# A nanobody against a lipoyl-binding domain

The target was a lipoyl-binding domain-containing protein from Bacteroidota, or possibly a single domain of it. Its site was a surface of strands and loops, with a hydrophobic patch bordered by polar and charged side chains.

Target sequence: MEGNSTQAFKTIIIDNIKYKTTLTKKFMARKVYEPVDYNKVYSFIPGTIRKIFVKEGDRVKQGTNLLELEAMKMVNNIAAPIDGVVDRINVKTGDLVAKSFLLIELK

Starting nanobody: QVQLVESGGGLVQAGGSLRLSCVVSGSISSINAMGWYRQAPGKQRELVAAINSSGNTNYVDSVKGRFTISKDNAKKTVYLQMNSLKPEDTADYFCNLYSEDGGLLEVWGQGTQVTVSS

Residues are numbered sequentially along each chain, without an antibody numbering scheme. All structures and binding effects described here were computed and would need experiments to confirm them. Each mutant was made from the running best, initially the starting nanobody, and compared with it.

## The CDR loops around target Leu96

In terms of binding the target, changing alanine 33 to phenylalanine in CDR1 presumably made the binder inferior to the running best. The alanine had rested against target Leu96 and Val97, whereas the mutant could not be placed reliably. A methyl group already touching the target probably left little room for a ring.

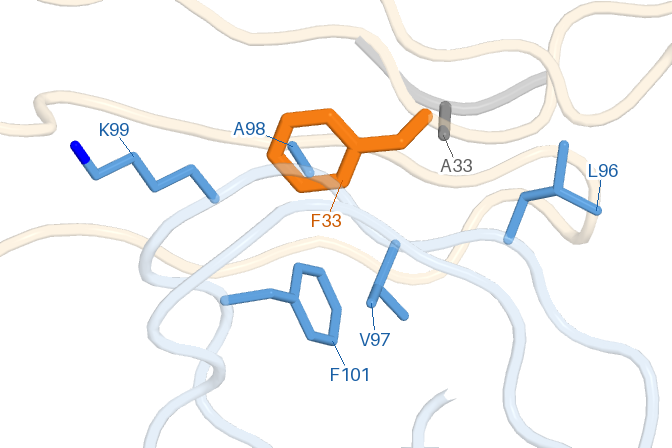
Alanine 33 to phenylalanine, laid onto the earlier pose near target Leu96, Val97 and Phe101, with the old side chain gray, the new one orange and target residues blue. Only one of the repeated predictions is pictured each time, with dashes for its possible hydrogen bonds; the text follows the consensus of the predictions, so the two can differ.

Against the target, the serine 53 to glutamate variant performed worse than the running best in the prediction. This CDR2 serine had lain against target Leu96 and hydrogen-bonded to its backbone, partly through its own main chain. The mutant's position was uncertain, but a longer, acidic side chain may have been unwelcome so near target Asp95.

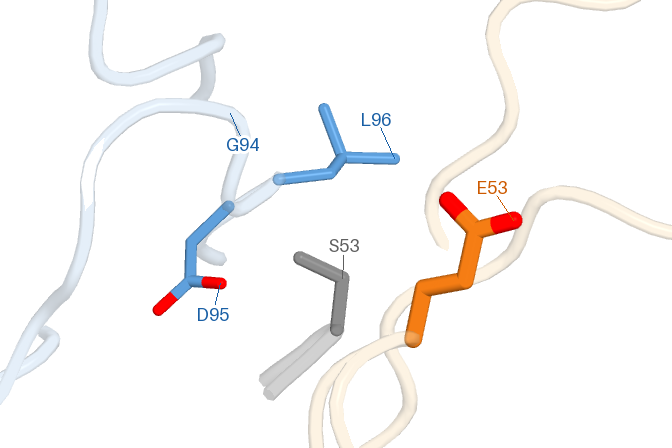
Serine 53 to glutamate, with target Gly94, Asp95 and Leu96.

The glutamate 100 to tyrosine mutant was expected to bind the target less avidly than the running best. From CDR3, the glutamate had made a hydrogen bond to target Thr48, a salt bridge to Arg50 and contact with Leu96. No dependable model of the new complex emerged, so lost charge and added bulk both remained possible causes.

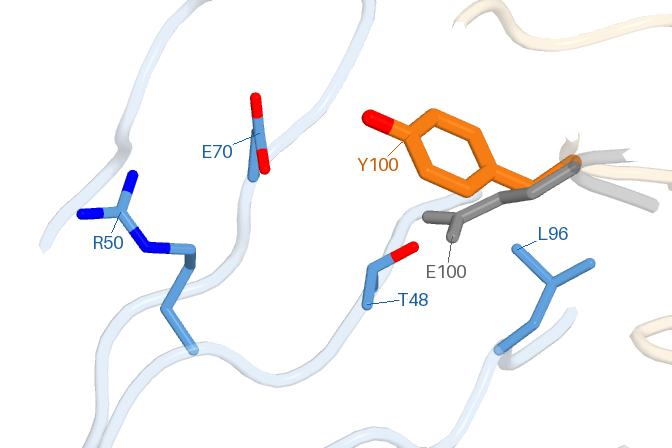
Glutamate 100 to tyrosine, with target Thr48, Arg50, Glu70 and Leu96.

Next to the running best, the tyrosine 98 to serine variant was predicted to bind the target better. The CDR3 tyrosine had covered target Pro46, Gly47 and Leu96, while serine only grazed Pro46 and Leu96. Binder Ala33 now reached target Ala98, and binder Leu104 moved from target Met72 to Pro46. Removing the ring may have let its neighbors settle more closely. The substitution was carried forward.

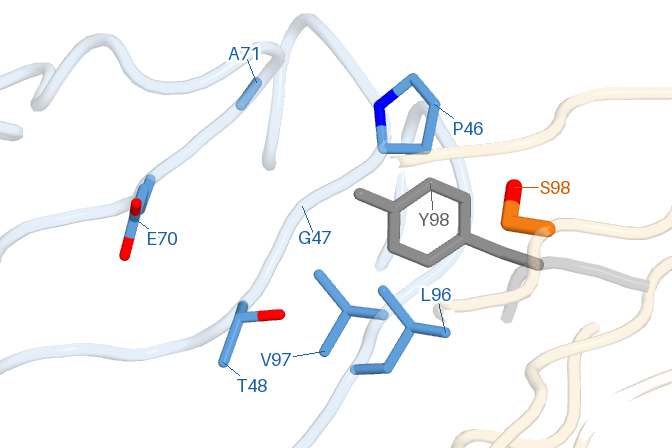
Tyrosine 98 to serine, with target Pro46, Gly47 and Leu96.

## The hydrophobic patch and its rim

Combining asparagine 32 to tyrosine, alanine 50 to valine and asparagine 56 to aspartate presumably made the binder far inferior to the running best. In CDR1, Asn32 had only brushed target Leu96. In CDR2, Ala50 had sat against target Phe101, and Asn56 had hydrogen-bonded to the backbone of target Asn90. Crowding at Phe101 or loss of the amide donor could have mattered, but the complex was poorly defined and the effects were inseparable.

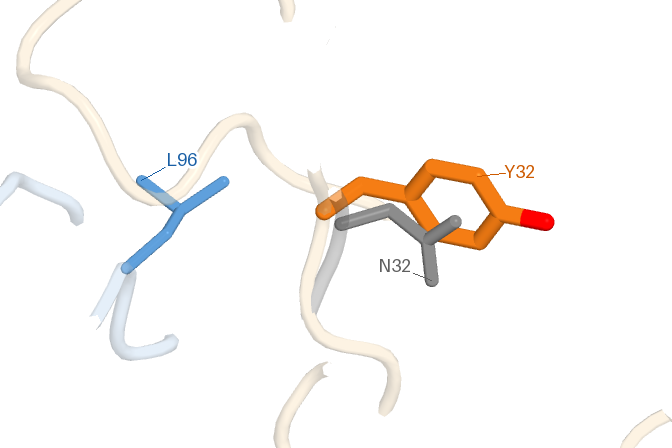
Asparagine 32 to tyrosine, laid onto the earlier pose beside target Leu96.

The variant with alanine 33 to aspartate, serine 98 to aspartate and glutamate 100 to tryptophan performed far worse than the running best in the calculation. All these positions had touched target Leu96, with Ala33 also meeting target Val97 and Ala98, and Glu100 bonding to target Thr48. No credible binding geometry was found. Carboxylates are costly to bury against nonpolar groups, although the bulky tryptophan could equally have contributed.

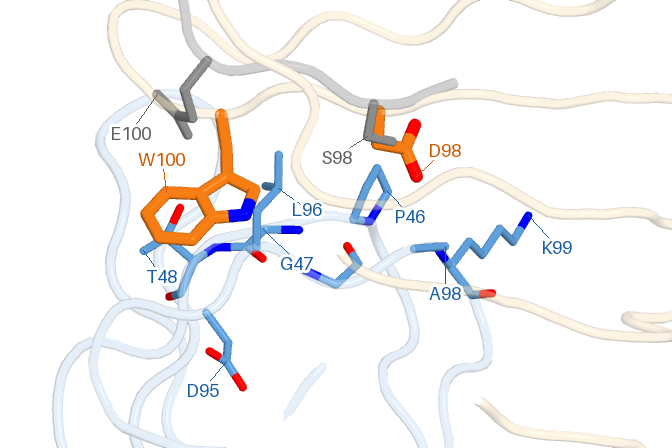
Glutamate 100 to tryptophan and serine 98 to aspartate, laid onto the earlier pose near target Pro46, Thr48 and Leu96.

The glutamate 106 to aspartate mutant was predicted to bind less avidly than the running best. The CDR3 glutamate had leaned on target Pro46, and its replacement could not be located with confidence. Since the charge was unchanged, the shorter side chain may simply have lacked the reach.

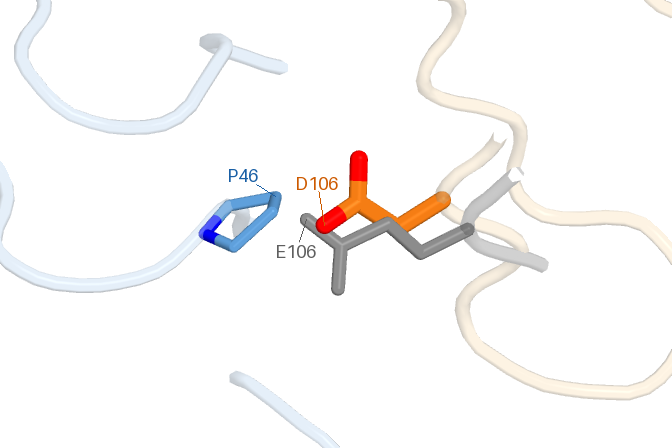
Glutamate 106 to aspartate, with target Pro46.

Next to the running best, the alanine 33 to asparagine variant bound far worse in the model. The alanine's contacts with target Leu96, Val97 and Ala98 gave way to an unresolved arrangement. Aromatic and polar replacements had now each fared poorly alone, suggesting that this space suited only a very small residue.

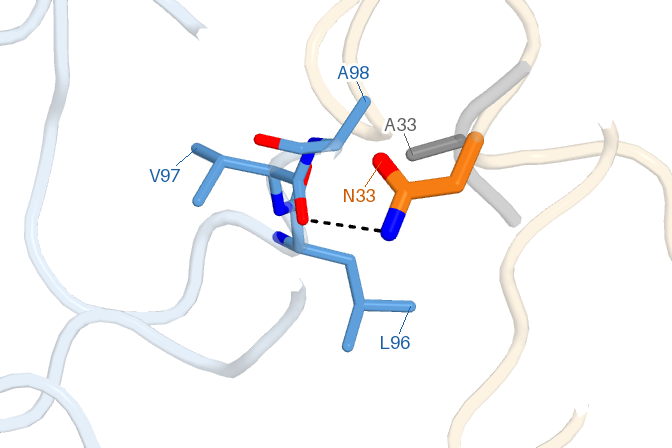
Alanine 33 to asparagine, with target Leu96, Val97 and Ala98.

In terms of binding, isoleucine 31 to tyrosine, serine 54 to valine and serine 99 to valine together presumably left the binder far inferior to the running best. Ile31 of CDR1 had packed against target Leu96, which Ser99 of CDR3 only skimmed, and Ser54 of CDR2 had hydrogen-bonded to target Asp95. Valine offers that carboxylate no polar partner, but with the complex uncertain and no substitution isolated, the cause stayed open.

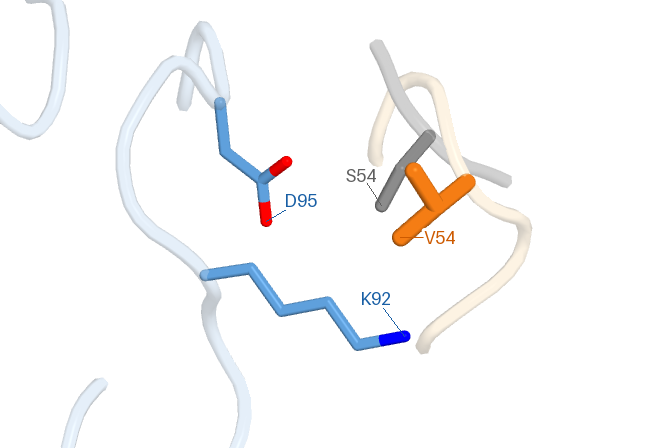
Serine 54 to valine, with target Lys92 and Asp95.

Against the target, the asparagine 58 to phenylalanine variant was computed to perform far worse than the running best. This CDR2 asparagine had fitted against target Phe101 and Leu102 and hydrogen-bonded to the Leu102 backbone. The mutant had no trustworthy placement. Despite the hydrophobic neighbors, the position seemed to call for a compact side chain able to bond to the main chain.

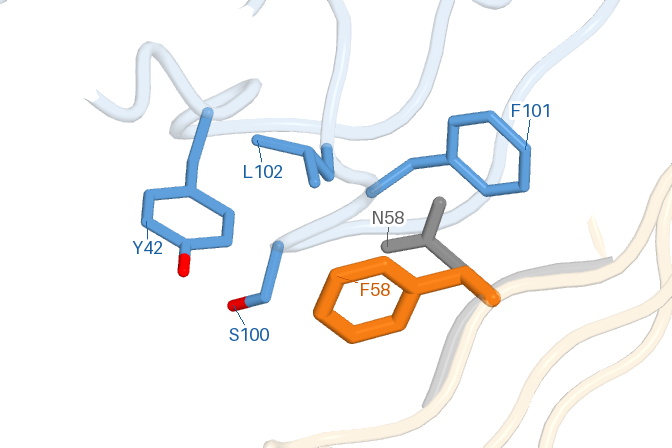
Asparagine 58 to phenylalanine, laid onto the earlier pose near target Tyr42, Phe101 and Leu102.

The serine 99 to phenylalanine mutant was expected to bind the target more avidly than the running best. Like the serine, the ring made only glancing contact with target Leu96. Elsewhere, binder Leu104 gained contact with that leucine, and binder Glu100 lost its hydrogen bond to target Thr48. The ring's own contacts did not explain the result, which may have reflected a shift in CDR3. The substitution was retained.

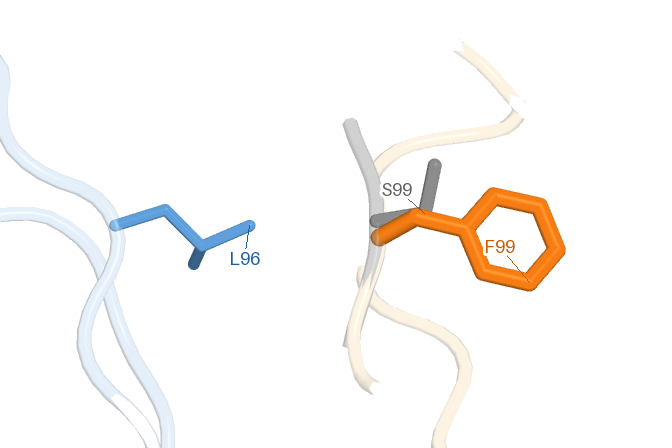
Serine 99 to phenylalanine, with target Leu96.

## CDR2 at target Asp95 and CDR3 at target Pro46

Next to the running best, the asparagine 52 to leucine variant was predicted to bind far worse. The asparagine had hydrogen-bonded to target Asp95 while lying against Val97 and Phe101, and no reliable complex was obtained without it. Leucine is similar in size but cannot donate that bond, which in this background may have left Asp95 with too little polar support.

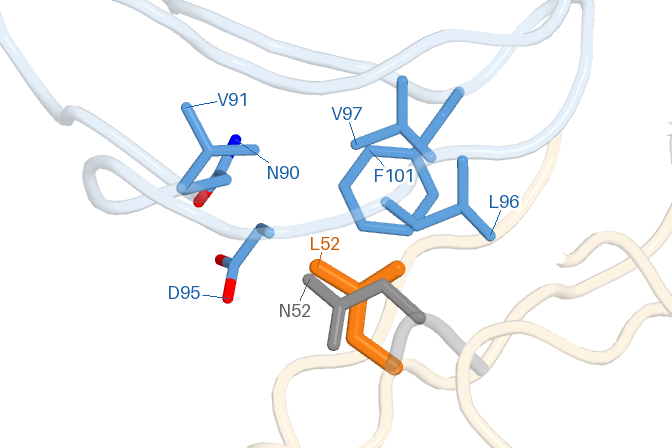
Asparagine 52 to leucine, with target Asp95, Val97 and Phe101.

Joining asparagine 52 to glutamate, asparagine 58 to phenylalanine and phenylalanine 99 to asparagine presumably made the binder far inferior to the running best. How it would sit was unclear. Glutamate put a like charge where Asn52 had bonded to target Asp95, and Phe99's light touch on target Leu96 was also at stake. The substitution at 58, which removed the donor to the target Leu102 backbone, had already been harmful alone and might have sufficed.

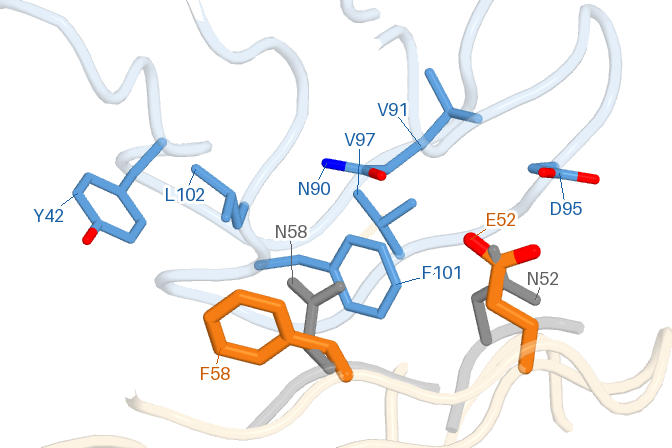
Asparagine 52 to glutamate and asparagine 58 to phenylalanine, laid onto the earlier pose near target Asp95, Val97, Phe101 and Leu102.

Against the target, the serine 54 to arginine variant performed about on par with the running best in the prediction. A salt bridge replaced the hydrogen bond to target Asp95, and binder Leu104 picked up contact with target Ala71. The arginine also lay along target Lys92, where repulsion between positive charges may have offset the gain. The running best stayed unchanged.

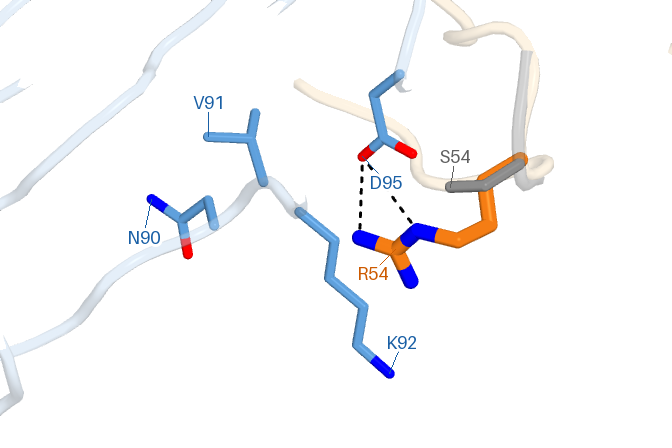
Serine 54 to arginine, with target Lys92 and Asp95.

The mutant combining asparagine 52 to leucine, serine 54 to arginine and leucine 104 to isoleucine was expected to bind far more avidly than the running best. Leu52 packed against target Asp95, Val97 and Phe101 without the former hydrogen bond, and Arg54 again bridged to Asp95 beside target Lys92. Ile104 added target Gly47 to the leucine's contacts with Pro46 and Leu96. Binder Ser53 lost its contacts with target Leu96, so these were evidently dispensable here.

Neither CDR2 substitution had helped alone. Arginine may have satisfied target Asp95 and so freed position 52 to be hydrophobic, but isoleucine was never tested separately and its share was unknown. All three were carried forward.

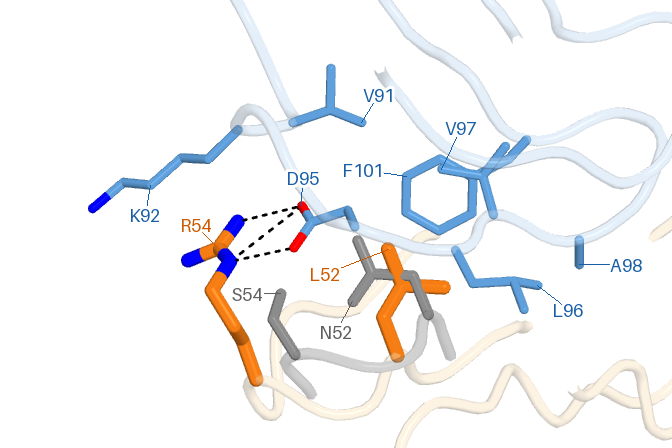
Asparagine 52 to leucine and serine 54 to arginine, with target Lys92, Asp95, Val97 and Phe101.

Next to the running best, the variant with serine 98 to leucine, phenylalanine 99 to glutamate and isoleucine 104 to leucine bound far worse in the model. Leu98 reached beyond the serine's contact with target Pro46 to Leu96 and Ala98, Glu99 still only grazed target Leu96, and Leu104 lost target Gly47. Binder Ile31 came away from target Leu96, and binder Ala33 from target Val97 and Ala98. Binder Glu100 formed a salt bridge with target Arg50, while binder Lys64 approached the like charge of target Lys40. Bulk at 98 may have pushed CDR1 away, although no substitution could be blamed individually.

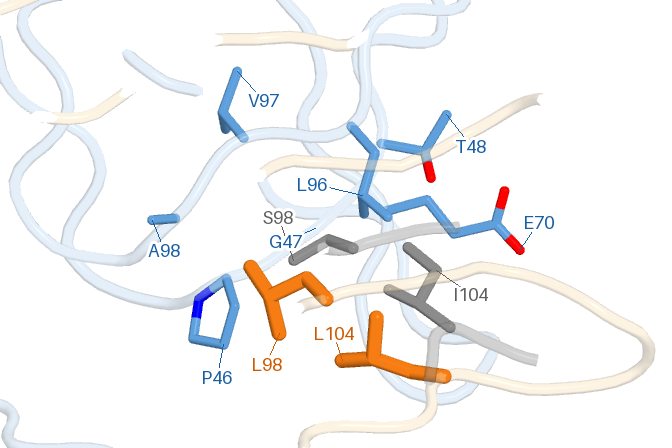
Isoleucine 104 to leucine and serine 98 to leucine, with target Pro46, Gly47, Leu96 and Ala98.

## The whole interface

The best design overall carried asparagine 52 to leucine, serine 54 to arginine, tyrosine 98 to serine, serine 99 to phenylalanine and leucine 104 to isoleucine. Its interface was modelled with confidence, and it was predicted to bind far better than the starting nanobody.

Final sequence: QVQLVESGGGLVQAGGSLRLSCVVSGSISSINAMGWYRQAPGKQRELVAAILSRGNTNYVDSVKGRFTISKDNAKKTVYLQMNSLKPEDTADYFCNLSFEDGGILEVWGQGTQVTVSS

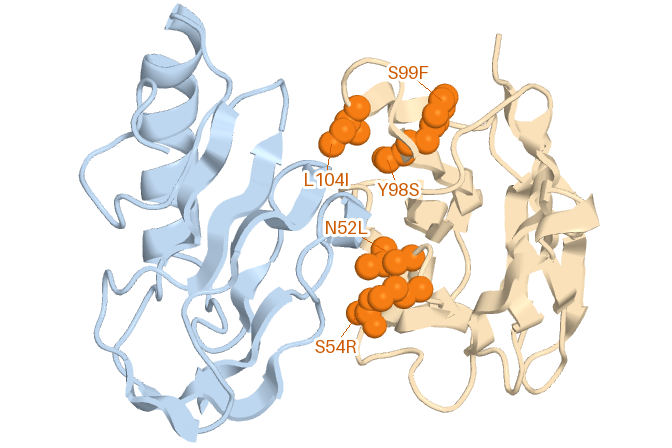
The final complex, with the target pale blue, the binder pale orange and side chains that differ from the start as orange spheres.

The predictions favored close nonpolar packing over target Pro46, Leu96, Val97 and Phe101. Binder Ile31, Ala33, Ala50, Leu52 and Ile104 supplied it, with small residues preferred at 33 and 98 and phenylalanine preferred to serine at 99. Target Asp95 appeared to need a polar partner, and leucine at binder position 52 was favored only alongside Arg54 and Ile104.

At the rim, binder Asn56 and Asn58 hydrogen-bonded to the target backbone, and binder Glu106 reached target Pro46. Framework Tyr37, Leu47 and Asp61, never varied, met the target's Lys99 backbone, Ser100 and Lys40, respectively. The predictions argued against enlarging binder position 33, placing aromatic rings at 58, 98 or 100, shortening Glu106, and bringing acidic side chains near target Asp95.